# Substitutions in a minibinder against a ShKT domain-containing protein

The target was a ShKT domain-containing protein from Durocryptodira, possibly represented by a single domain.

Target sequence: MFAPSTNFLLFSFLPAAGLSNFYLSPVYAALSTDLPEVQIEITDQHNELRRLVYPTARNMLKMVWNAEAAKNAKSWAEQCIYSHSPVSRRKVGNITCGENLYYSSVPKSWSSALQGWFDERDSFTFGVEPTSSNAVTGHYTQMVWYKSYEIGCSFAFCPYSALYKYYYVCHYYPAGNVVGSTTTPYKKGDPCGDCPDACDNVLCTNPCKYEDTYANCGQLKKQYTCKHPFVLKYCTGSCQCTTEIQ

Starting minibinder: MIKYLISRADGDFFAAMLGSFQLSAEKKGDLLIMKSDAIRVTIDFKNKDYAIVTIEKLDAPKEREKVLKEEYEDLKGEFNFILEELGAILIEE

The predicted pose of the binder on its target:
């Protein structure tokens, strides 16, 4: 007894076991962000694009992968709901992540999806409000948000969607696109001007180790100072760090 | 609908805090209105000594009702926490 004629056993059953719901084609498997090479592709692509901003940035932080952010992105992507997640579903610790979404009728490489977000720069002018209310630049500004120094993403196949079956979700720690600052996603100037001793080819490598509970803590500190009790208590990064990027 | 009474200075601070939550903002006279698809926050600055903060759930299409209800509850909880930390007084629920 043996399963030689049942050599088909795993292979036959797996192909027949509902490709749309369980069995992933090589294309879908290659998009999985559980794969270290995909995590590297996403992280390296973000860092390369962050090096290429115009005008140049003096405080752009280098991104690294965040597994918890990726886990949250996966949990959301698998819902196959093509809208932004509720705040509670994209927290890492007490810190809210930003979110970029992409959905497509055809499979796209991660590099292609990321380039699509970055190309929104064609409608963006640093420091200037968009000239058209229809201009969409928020994916670009989140990708190049100086303070977002960790990234976690996921891909989901959504078989029951009528049109868009390929869903890409990225979470950015901490969130960018702070209201009132979206036209200045970073500080313009000579590369690494704010991090002369912690520079990796245009990118700063010295994020503040203390966490700001709120994405706009920098603005709150500027306006109210760290003498304000709420700012002191919840904007620890902005109040404690002196030389790190904050 | 929830309403708070807060000092003018703390109302200004709360308005600044809302910048962290990616809400659209519109001024109509002495009203600052900030909203998403799920929630509207109105800060009434008509009185120079205090402000009235109103938090309201917005109507949702049936197909988005569950996700927007979850977003409303999340943001309401965040705003209640901030207002209570600032010493705001609940005056209507």
């Amino acid at each position: 007894m043996f399963a030689p004629s049942t050599n088909f056993l795993l292979f036959s059953f797996l192909p027949a076991a509902g490709l749309s719901n369980f069995y992933l084609s090589p294309v879908y498997a290659a998009l999985s962000t559980d794969l270290p090479e995909v995590q590297i592709e996403i992280t390296d692509q973000h860092n390369e694009l962050r090096r290429l901003v115009y005008p140049t940035a003096r405080n752009m932080l280098k991104m690294v992968w965040n597994a918890e952010a990726a886990k949250n992105a996966k949990s959301w992507a698998e819902q196959c709901i093509y809208s932004h997640s509720p705040v509670s579903r994209r927290k890492v610790g007490n810190i809210t992540c930003g979110e970029n979404l992409y959905y497509s009728s055809v499979p796209k490489s991660w590099s292609s999806a990321l380039q699509g977000w970055f190309d929104e720069r064609d409608s963006f002018t640093f420091g200037v409000e968009p000239t058209s209310s229809n201009a969409v630049t928020g994916h670009y500004t989140q990708m190049v948000w100086y303070k977002s120094y960790e990234i976690g993403c996921s891909f989901a196949f959504c078989p029951y969607s009528a049109l868009y079956k390929y869903y890409y979700v990225c979470h950015y720690y901490p969130a960018g696109n702070v209201v009132g600052s979206t036209t200045t996603p970073y500080k313009k100037g000579d590369p690494c001007g704010d991090c002369p001793d912690a520079c990796d080819n245009v990118l700063c490598t010295n994020p503040c180790k203390y966490e700001d509970t709120y994405a706009n803590c920098g603005q709150l500190k500027k306006q109210y100072t760290c003498k304000h009790p709420f700012v002191l208590k919840y904007c620890t990064g902005s109040c404690q760090c002196t030389t790190e990027i904050q | 609908m929830i309403k708070y009474l807060i000092s003018r200075a703390d109302g200004d601070f709360f308005a600044a805090m809302l910048g962290s939550f990616q809400l659209s903002a519109e001024k109509k006279g002495d009203l600052l209105i900030m909203k998403s698809d799920a929630i509207r926050v109105t800060i009434d600055f008509k009185n120079k000594d205090y402000a009235i903060v109103t938090i309201e759930k917005l109507d949702a299409p049936k197909e988005r009702e569950k996700v927007l209800k979850e977003e409303y509850e999340d943001l309401k909880g965040e705003f209640n926490f901030i207002l209570e930390e600032l010493g705001a007084i609940l005056i209507e629920e």

All structures and binding effects here were computed rather than measured, and they may be mistaken.

## Helix 1 and strand 3

The first variant carried F21A, and its predicted affinity for the target worsened relative to the starting design. Phe21, in binder helix 1, had rested against target Tyr214, whereas alanine made no lasting contact. Hydrogen bonds also disappeared between binder Asp12 and target Tyr224, binder Gly19 and target Val179, and binder Ser20 and target Ala215, although Ser20 gained packing against target Asn216. These wider changes suggested that the aromatic ring helped to seat the whole helix. The starting design remained the incumbent.

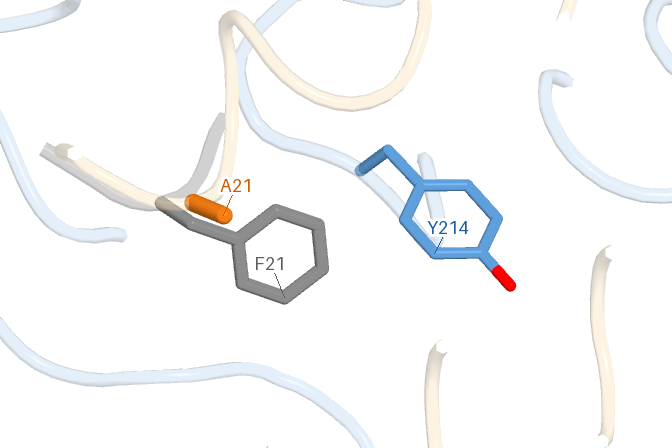
Close-up of F21A and target Tyr214, with the old side chain in gray, the new one in orange and the target in blue. The close-ups each come from a single predicted structure, whose polar contacts are dashed; the description keeps to bonds found in a majority of the models.

M34V, applied to binder strand 3, yielded a predicted affinity about equal to the incumbent's. Neither methionine nor the shorter, branched valine engaged the target. Binder Val67 lost its packing against target Pro86, with no evident net cost. The substitution was not retained.

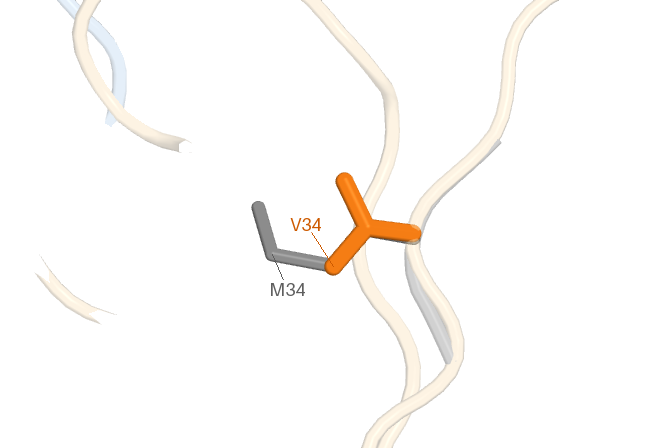
Close-up of M34V, with no target residue near enough to be drawn.

A16P, in binder helix 1, was predicted to disfavor complex formation strongly. The backbone hydrogen bond from position 16 to target Asn216 persisted, and proline added packing against target Leu220, so the contacts alone did not account for the result. Proline lacks the amide hydrogen needed for regular helical bonding, and its ring restricts the backbone. Strain in a helix lying directly on the target was therefore a plausible cause. Ala16 was kept.

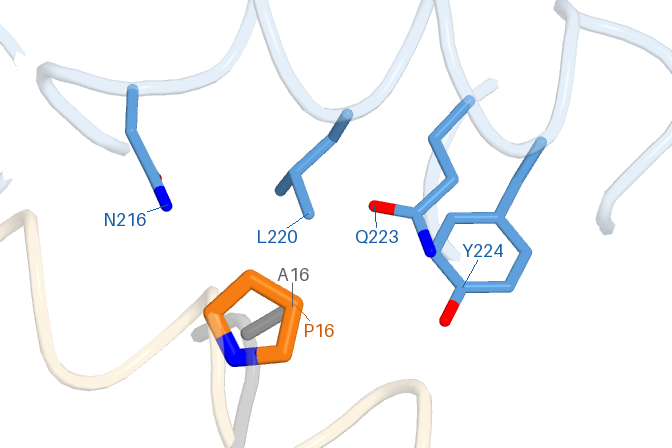
Close-up of A16P with target Asn216, Leu220, Gln223 and Tyr224.

For L31K, in binder strand 3, predicted affinity was classed as improved. Neither leucine nor lysine was in steady contact with the target, leaving the gain unexplained by the interface. If the position is exposed, a charged side chain may have suited the binder's surface better than a hydrophobic one. This variant became the incumbent.

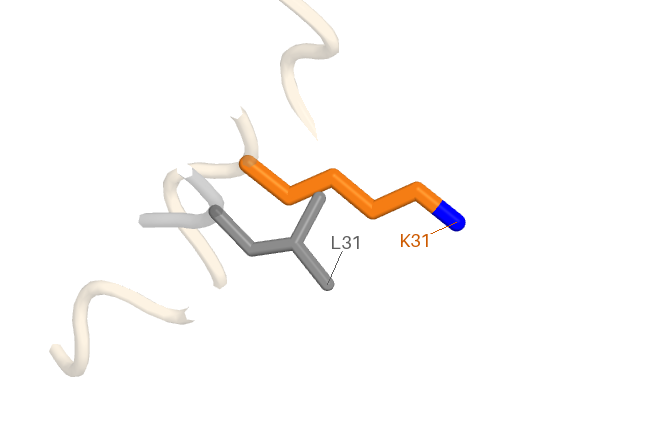
Close-up of L31K, which has no target residue within drawing range.

A16S was examined next, and modelled affinity worsened. Serine preserved the backbone hydrogen bond to target Asn216 and added both a hydrogen bond and packing with target Tyr224. Binder Ser20 also came to rest against target Tyr214. The extra contacts evidently did not pay for the change, perhaps because serine favors a helix less than alanine does and its hydroxyl must shed water on binding. Like the proline result, this was consistent with a preference for a good helix former at position 16. The incumbent was unchanged.

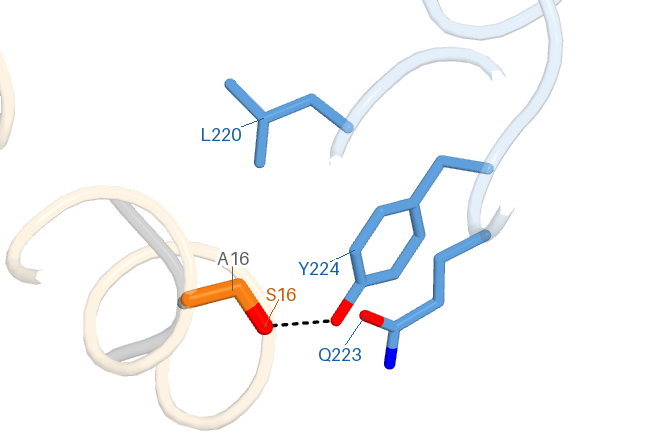
Close-up of A16S with target Leu220, Gln223 and Tyr224.

## The aromatic side chains and helix 2

Introducing F13I into helix 1 yielded a binder predicted to be much looser than the incumbent. Phe13 had nestled among target Leu220, Tyr224, His228, Phe230 and Val231. Isoleucine still met Tyr224 and His228 and formed a backbone hydrogen bond to Tyr224, but it lost Leu220, Phe230 and Val231. Because both side chains are hydrophobic, the difference probably lay in reach and shape: a broad, flat ring could span this largely nonpolar site, and a shorter branched chain could not. The substitution was discarded.

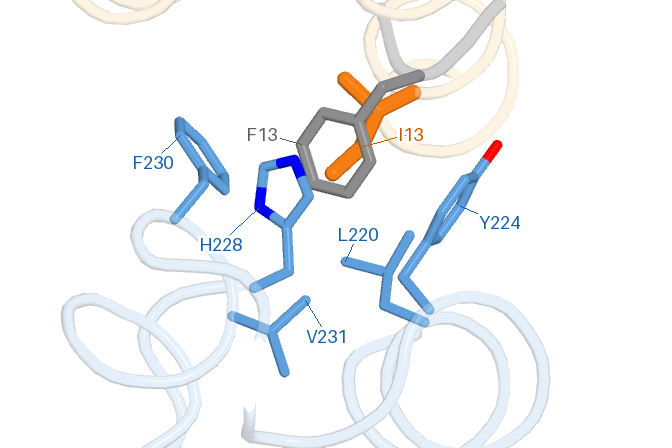
Close-up of F13I with target Leu220, Tyr224, His228, Phe230 and Val231.

E70L, in binder helix 2, likely disfavored complex formation, according to the prediction. Glu70 had lain against target Pro86 and Arg89 and formed a salt bridge with the arginine. Leucine retained only the Pro86 contact. Glutamate appeared to serve two purposes here, its methylene groups covering the proline while its carboxylate paired with the positive charge, and leucine could supply only the nonpolar part. Glu70 stayed in place.

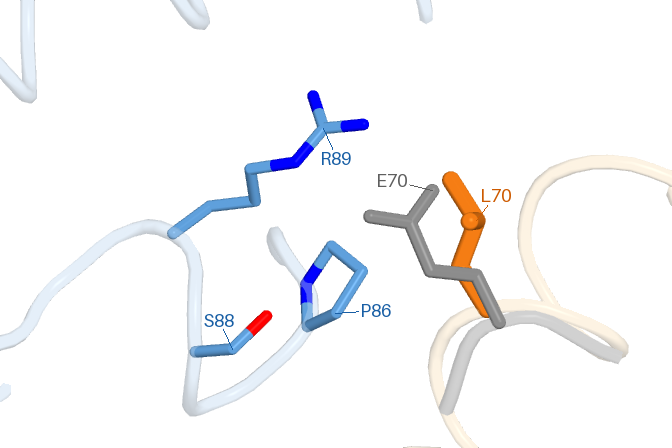
Close-up of E70L with target Pro86, Ser88 and Arg89.

The combination of F21Y, E78S and F81I was classed as severely compromised in predicted affinity. In binder helix 1, Tyr21 lay against target Tyr214 as phenylalanine had. In helix 2, Ser78 lost the salt bridge that glutamate had made with target Lys91, and Ile81 lost the packing of phenylalanine against target Tyr234. Binder Phe13 also withdrew from target Leu220, and binder Asp74 lost a hydrogen bond to target Ser88. Removal of a charge pair and an aromatic contact offered a reasonable explanation, but the cost could not be assigned to any one substitution, nor could the tyrosine be assumed harmless. None was carried forward.

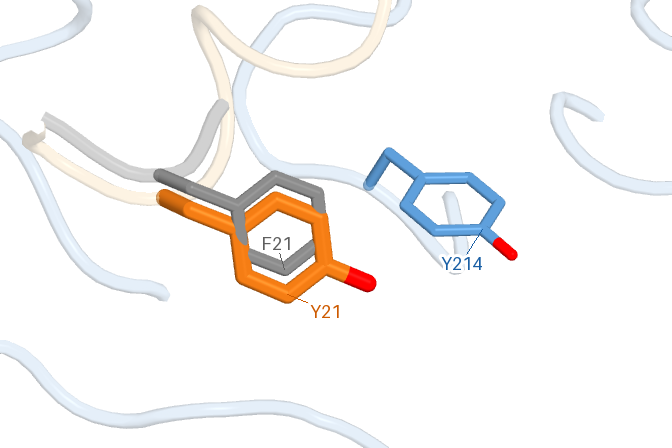
Close-up of F21Y with target Tyr214.

## Helix 1 and the surrounding positions

D10E, S20A and R64L were introduced together, and predicted affinity improved. In binder helix 1, Asp10 had made no persistent contact, whereas the longer Glu10 reached target His228 with a hydrogen bond. Ala20 gave up the serine's hydrogen bond to the backbone of target Ala215 and packed against target Asn216, which also gained a hydrogen bond with the backbone of binder Met17. In a binder loop, Leu64 grazed target Ile81 and Ser83, where arginine had made no steady contact. Added reach at position 10, a more closely seated helix and a little nonpolar contact at position 64 could each have contributed, but their effects were not separated. The variant became the incumbent with all three substitutions.

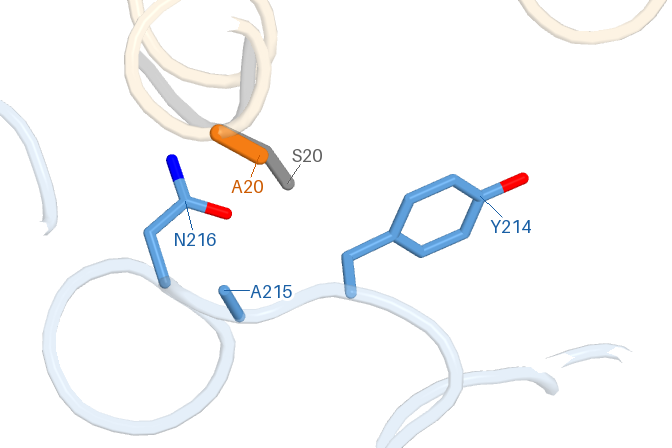
Close-up of S20A with target Tyr214, Ala215 and Asn216.

K57R, applied to binder strand 5, gave a design expected to bind about as well as the incumbent. The exchange conserved the positive charge, and neither side chain held a contact with the target. Binder Val67 lost its packing against target Ile81 without an appreciable overall effect. Lys57 was retained.

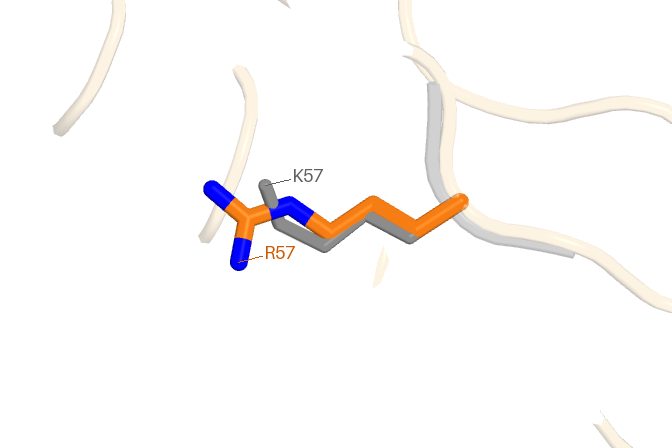
Close-up of K57R, with no target residue close enough to appear.

Together, A16S, M17V and K66A were predicted to leave complex formation essentially unaffected. In binder helix 1, Ser16 again added packing and a hydrogen bond with target Tyr224 while keeping its backbone bond to target Asn216. Val17 touched target Tyr214, Leu220 and Phe230, as methionine had, but lost the backbone hydrogen bond to Asn216. Position 66, in helix 2, stayed clear of the target as either lysine or alanine. Since A16S alone had been unfavorable in an earlier background, the neutral result could have concealed opposing or interdependent effects. The incumbent stood.

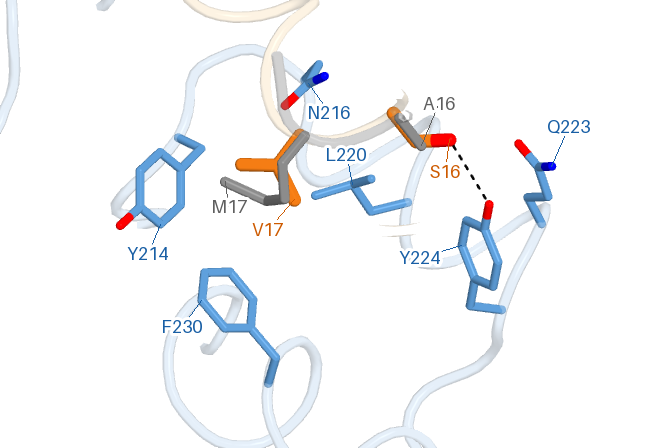
Close-up of M17V and A16S with target Tyr214, Asn216, Leu220, Gln223, Tyr224 and Phe230.

With M17V alone, predicted affinity was classed as heavily compromised. Valine again contacted target Tyr214, Leu220 and Phe230 and lost the backbone hydrogen bond to target Asn216. This time, the backbone of binder Asp12 also lost its bond to target Tyr224. Long, flexible methionine probably fitted this hydrophobic patch better than valine, which is short, β-branched and less suited to a helix. Comparison with the preceding variant implied that A16S, K66A or both had offset the penalty. The bond between Ser16 and Tyr224 might have steadied the helix there, but that was not isolated. Met17 was kept.

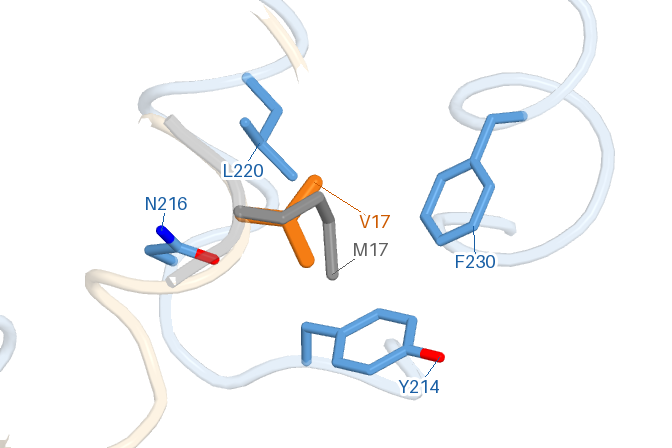
Close-up of M17V with target Tyr214, Asn216, Leu220 and Phe230.

A20V was then evaluated, and computed affinity worsened sharply. Ala20, in binder helix 1, had packed only against target Asn216, while valine also pressed on Tyr214 and Ala215. At the same time, binder Phe21 lost contact with target Tyr214, and binder Glu71 lost its hydrogen bond to the backbone of target Val87. The site had accommodated both serine and alanine, so the additional bulk most likely crowded it and shifted the binder away from other partners. The substitution was rejected.

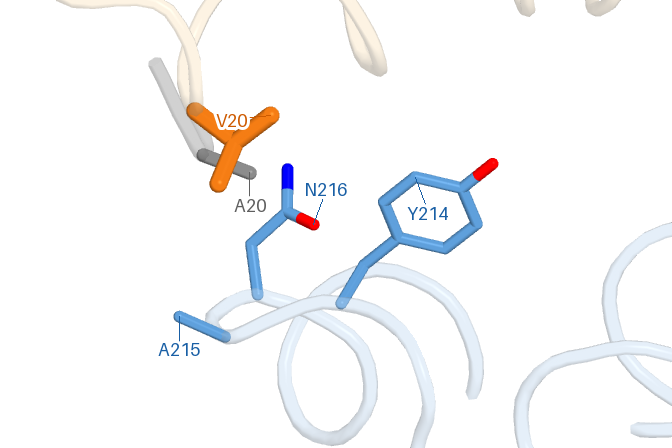
Close-up of A20V with target Tyr214, Ala215 and Asn216.

## Position 12 and helix 2

D12Q, applied to binder helix 1, yielded a binder predicted to be tighter than the incumbent. Asp12 had formed a backbone hydrogen bond to target Tyr224, whereas Gln12 merely brushed that residue, so the contacts did not explain the improvement. Glutamine generally favors helices more than aspartate does, and removing a charge from the edge of the interface may also have helped. This variant became the incumbent.

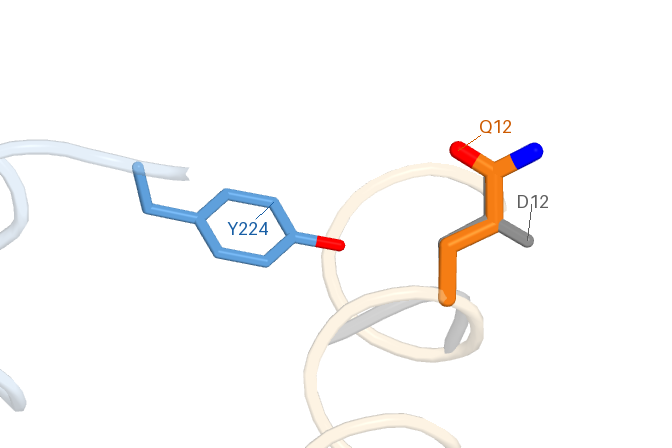
Close-up of D12Q with target Tyr224.

Q12H, D74E and I82V, in combination, were predicted to disfavor complex formation markedly. Binder His12 made only glancing contact with target Tyr224, like glutamine. In helix 2, Asp74 had packed against target Ser88 and hydrogen-bonded to its side chain and to the backbone of Val87 and Ser88. Glu74 kept none of these interactions. Val82 still reached target Phe230 but lost isoleucine's contact with target Tyr214.

Elsewhere, binder Glu78 gained a hydrogen bond to target Tyr214, but binder Gly19 lost its backbone bond to target Val179, and binder Val67 and Glu70 lost packing against target Ile81 and Pro86, respectively. Glutamate may have been too long for the hydrogen-bonding geometry at position 74, and valine too short at position 82, although neither was examined alone. The incumbent was retained.

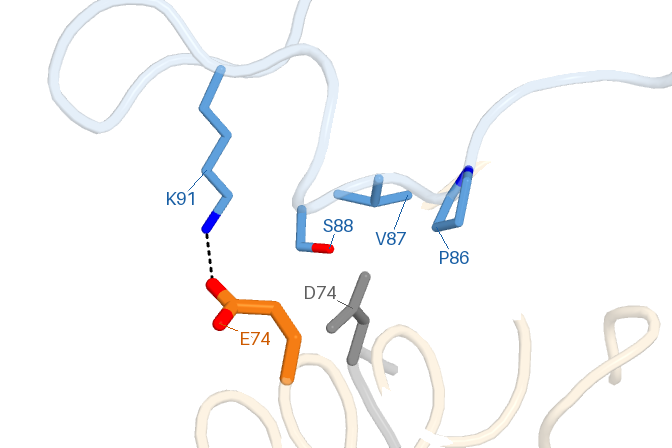
Close-up of D74E with target Pro86, Val87, Ser88 and Lys91.

## The interface as a whole

The best design carried D10E, D12Q, S20A, L31K and R64L. It was predicted to bind far better than the starting design, and its interface was modelled with confidence.

Final minibinder: MIKYLISRAEGQFFAAMLGAFQLSAEKKGDKLIMKSDAIRVTIDFKNKDYAIVTIEKLDAPKELEKVLKEEYEDLKGEFNFILEELGAILIEE

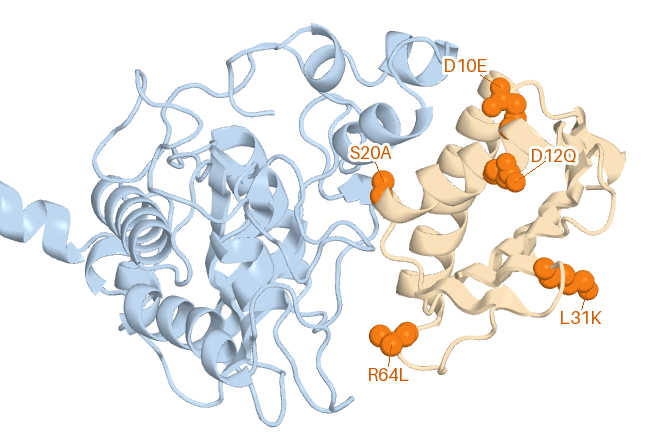
The whole final complex, with the target in pale blue, the binder in pale orange and the side chains that differ from the start as orange spheres.

In binder helix 1, the predictions favored large hydrophobic side chains at selected positions: Phe13 among target Leu220, Tyr224, His228, Phe230 and Val231, Met17 against target Tyr214, Leu220 and Phe230, and Phe21 on target Tyr214. Between them, small, helix-compatible alanines at positions 16 and 20 suited the close approach to target Asn216, beside the backbone bond from binder Gly19 to target Val179. Gln12 and the outlying Lys31 were favored for reasons the contacts did not reveal, while Glu10, which reached target His228, and Leu64 were supported only jointly with Ala20.

In binder helix 2, the predictions favored acidic side chains facing the target's polar and basic residues. The evidence was clearest for Glu70 opposite target Arg89. Asp74 at target Val87 and Ser88, Glu78 at target Lys91, and the nonpolar Phe81 and Ile82 at target Tyr234, Tyr214 and Phe230 were changed only in unfavorable combinations. Binder Val67, Glu71, Glu85 and Leu86 also contacted the target, with Glu85 pairing with target Lys233, but were never varied.

The predictions argued against shrinking the hydrophobic anchors, placing proline or an unaccompanied serine substitution at position 16, adding branched bulk at position 20, and removing the charge at position 70. Extra contacts were not enough in themselves, since several variants that gained them were predicted to bind less well.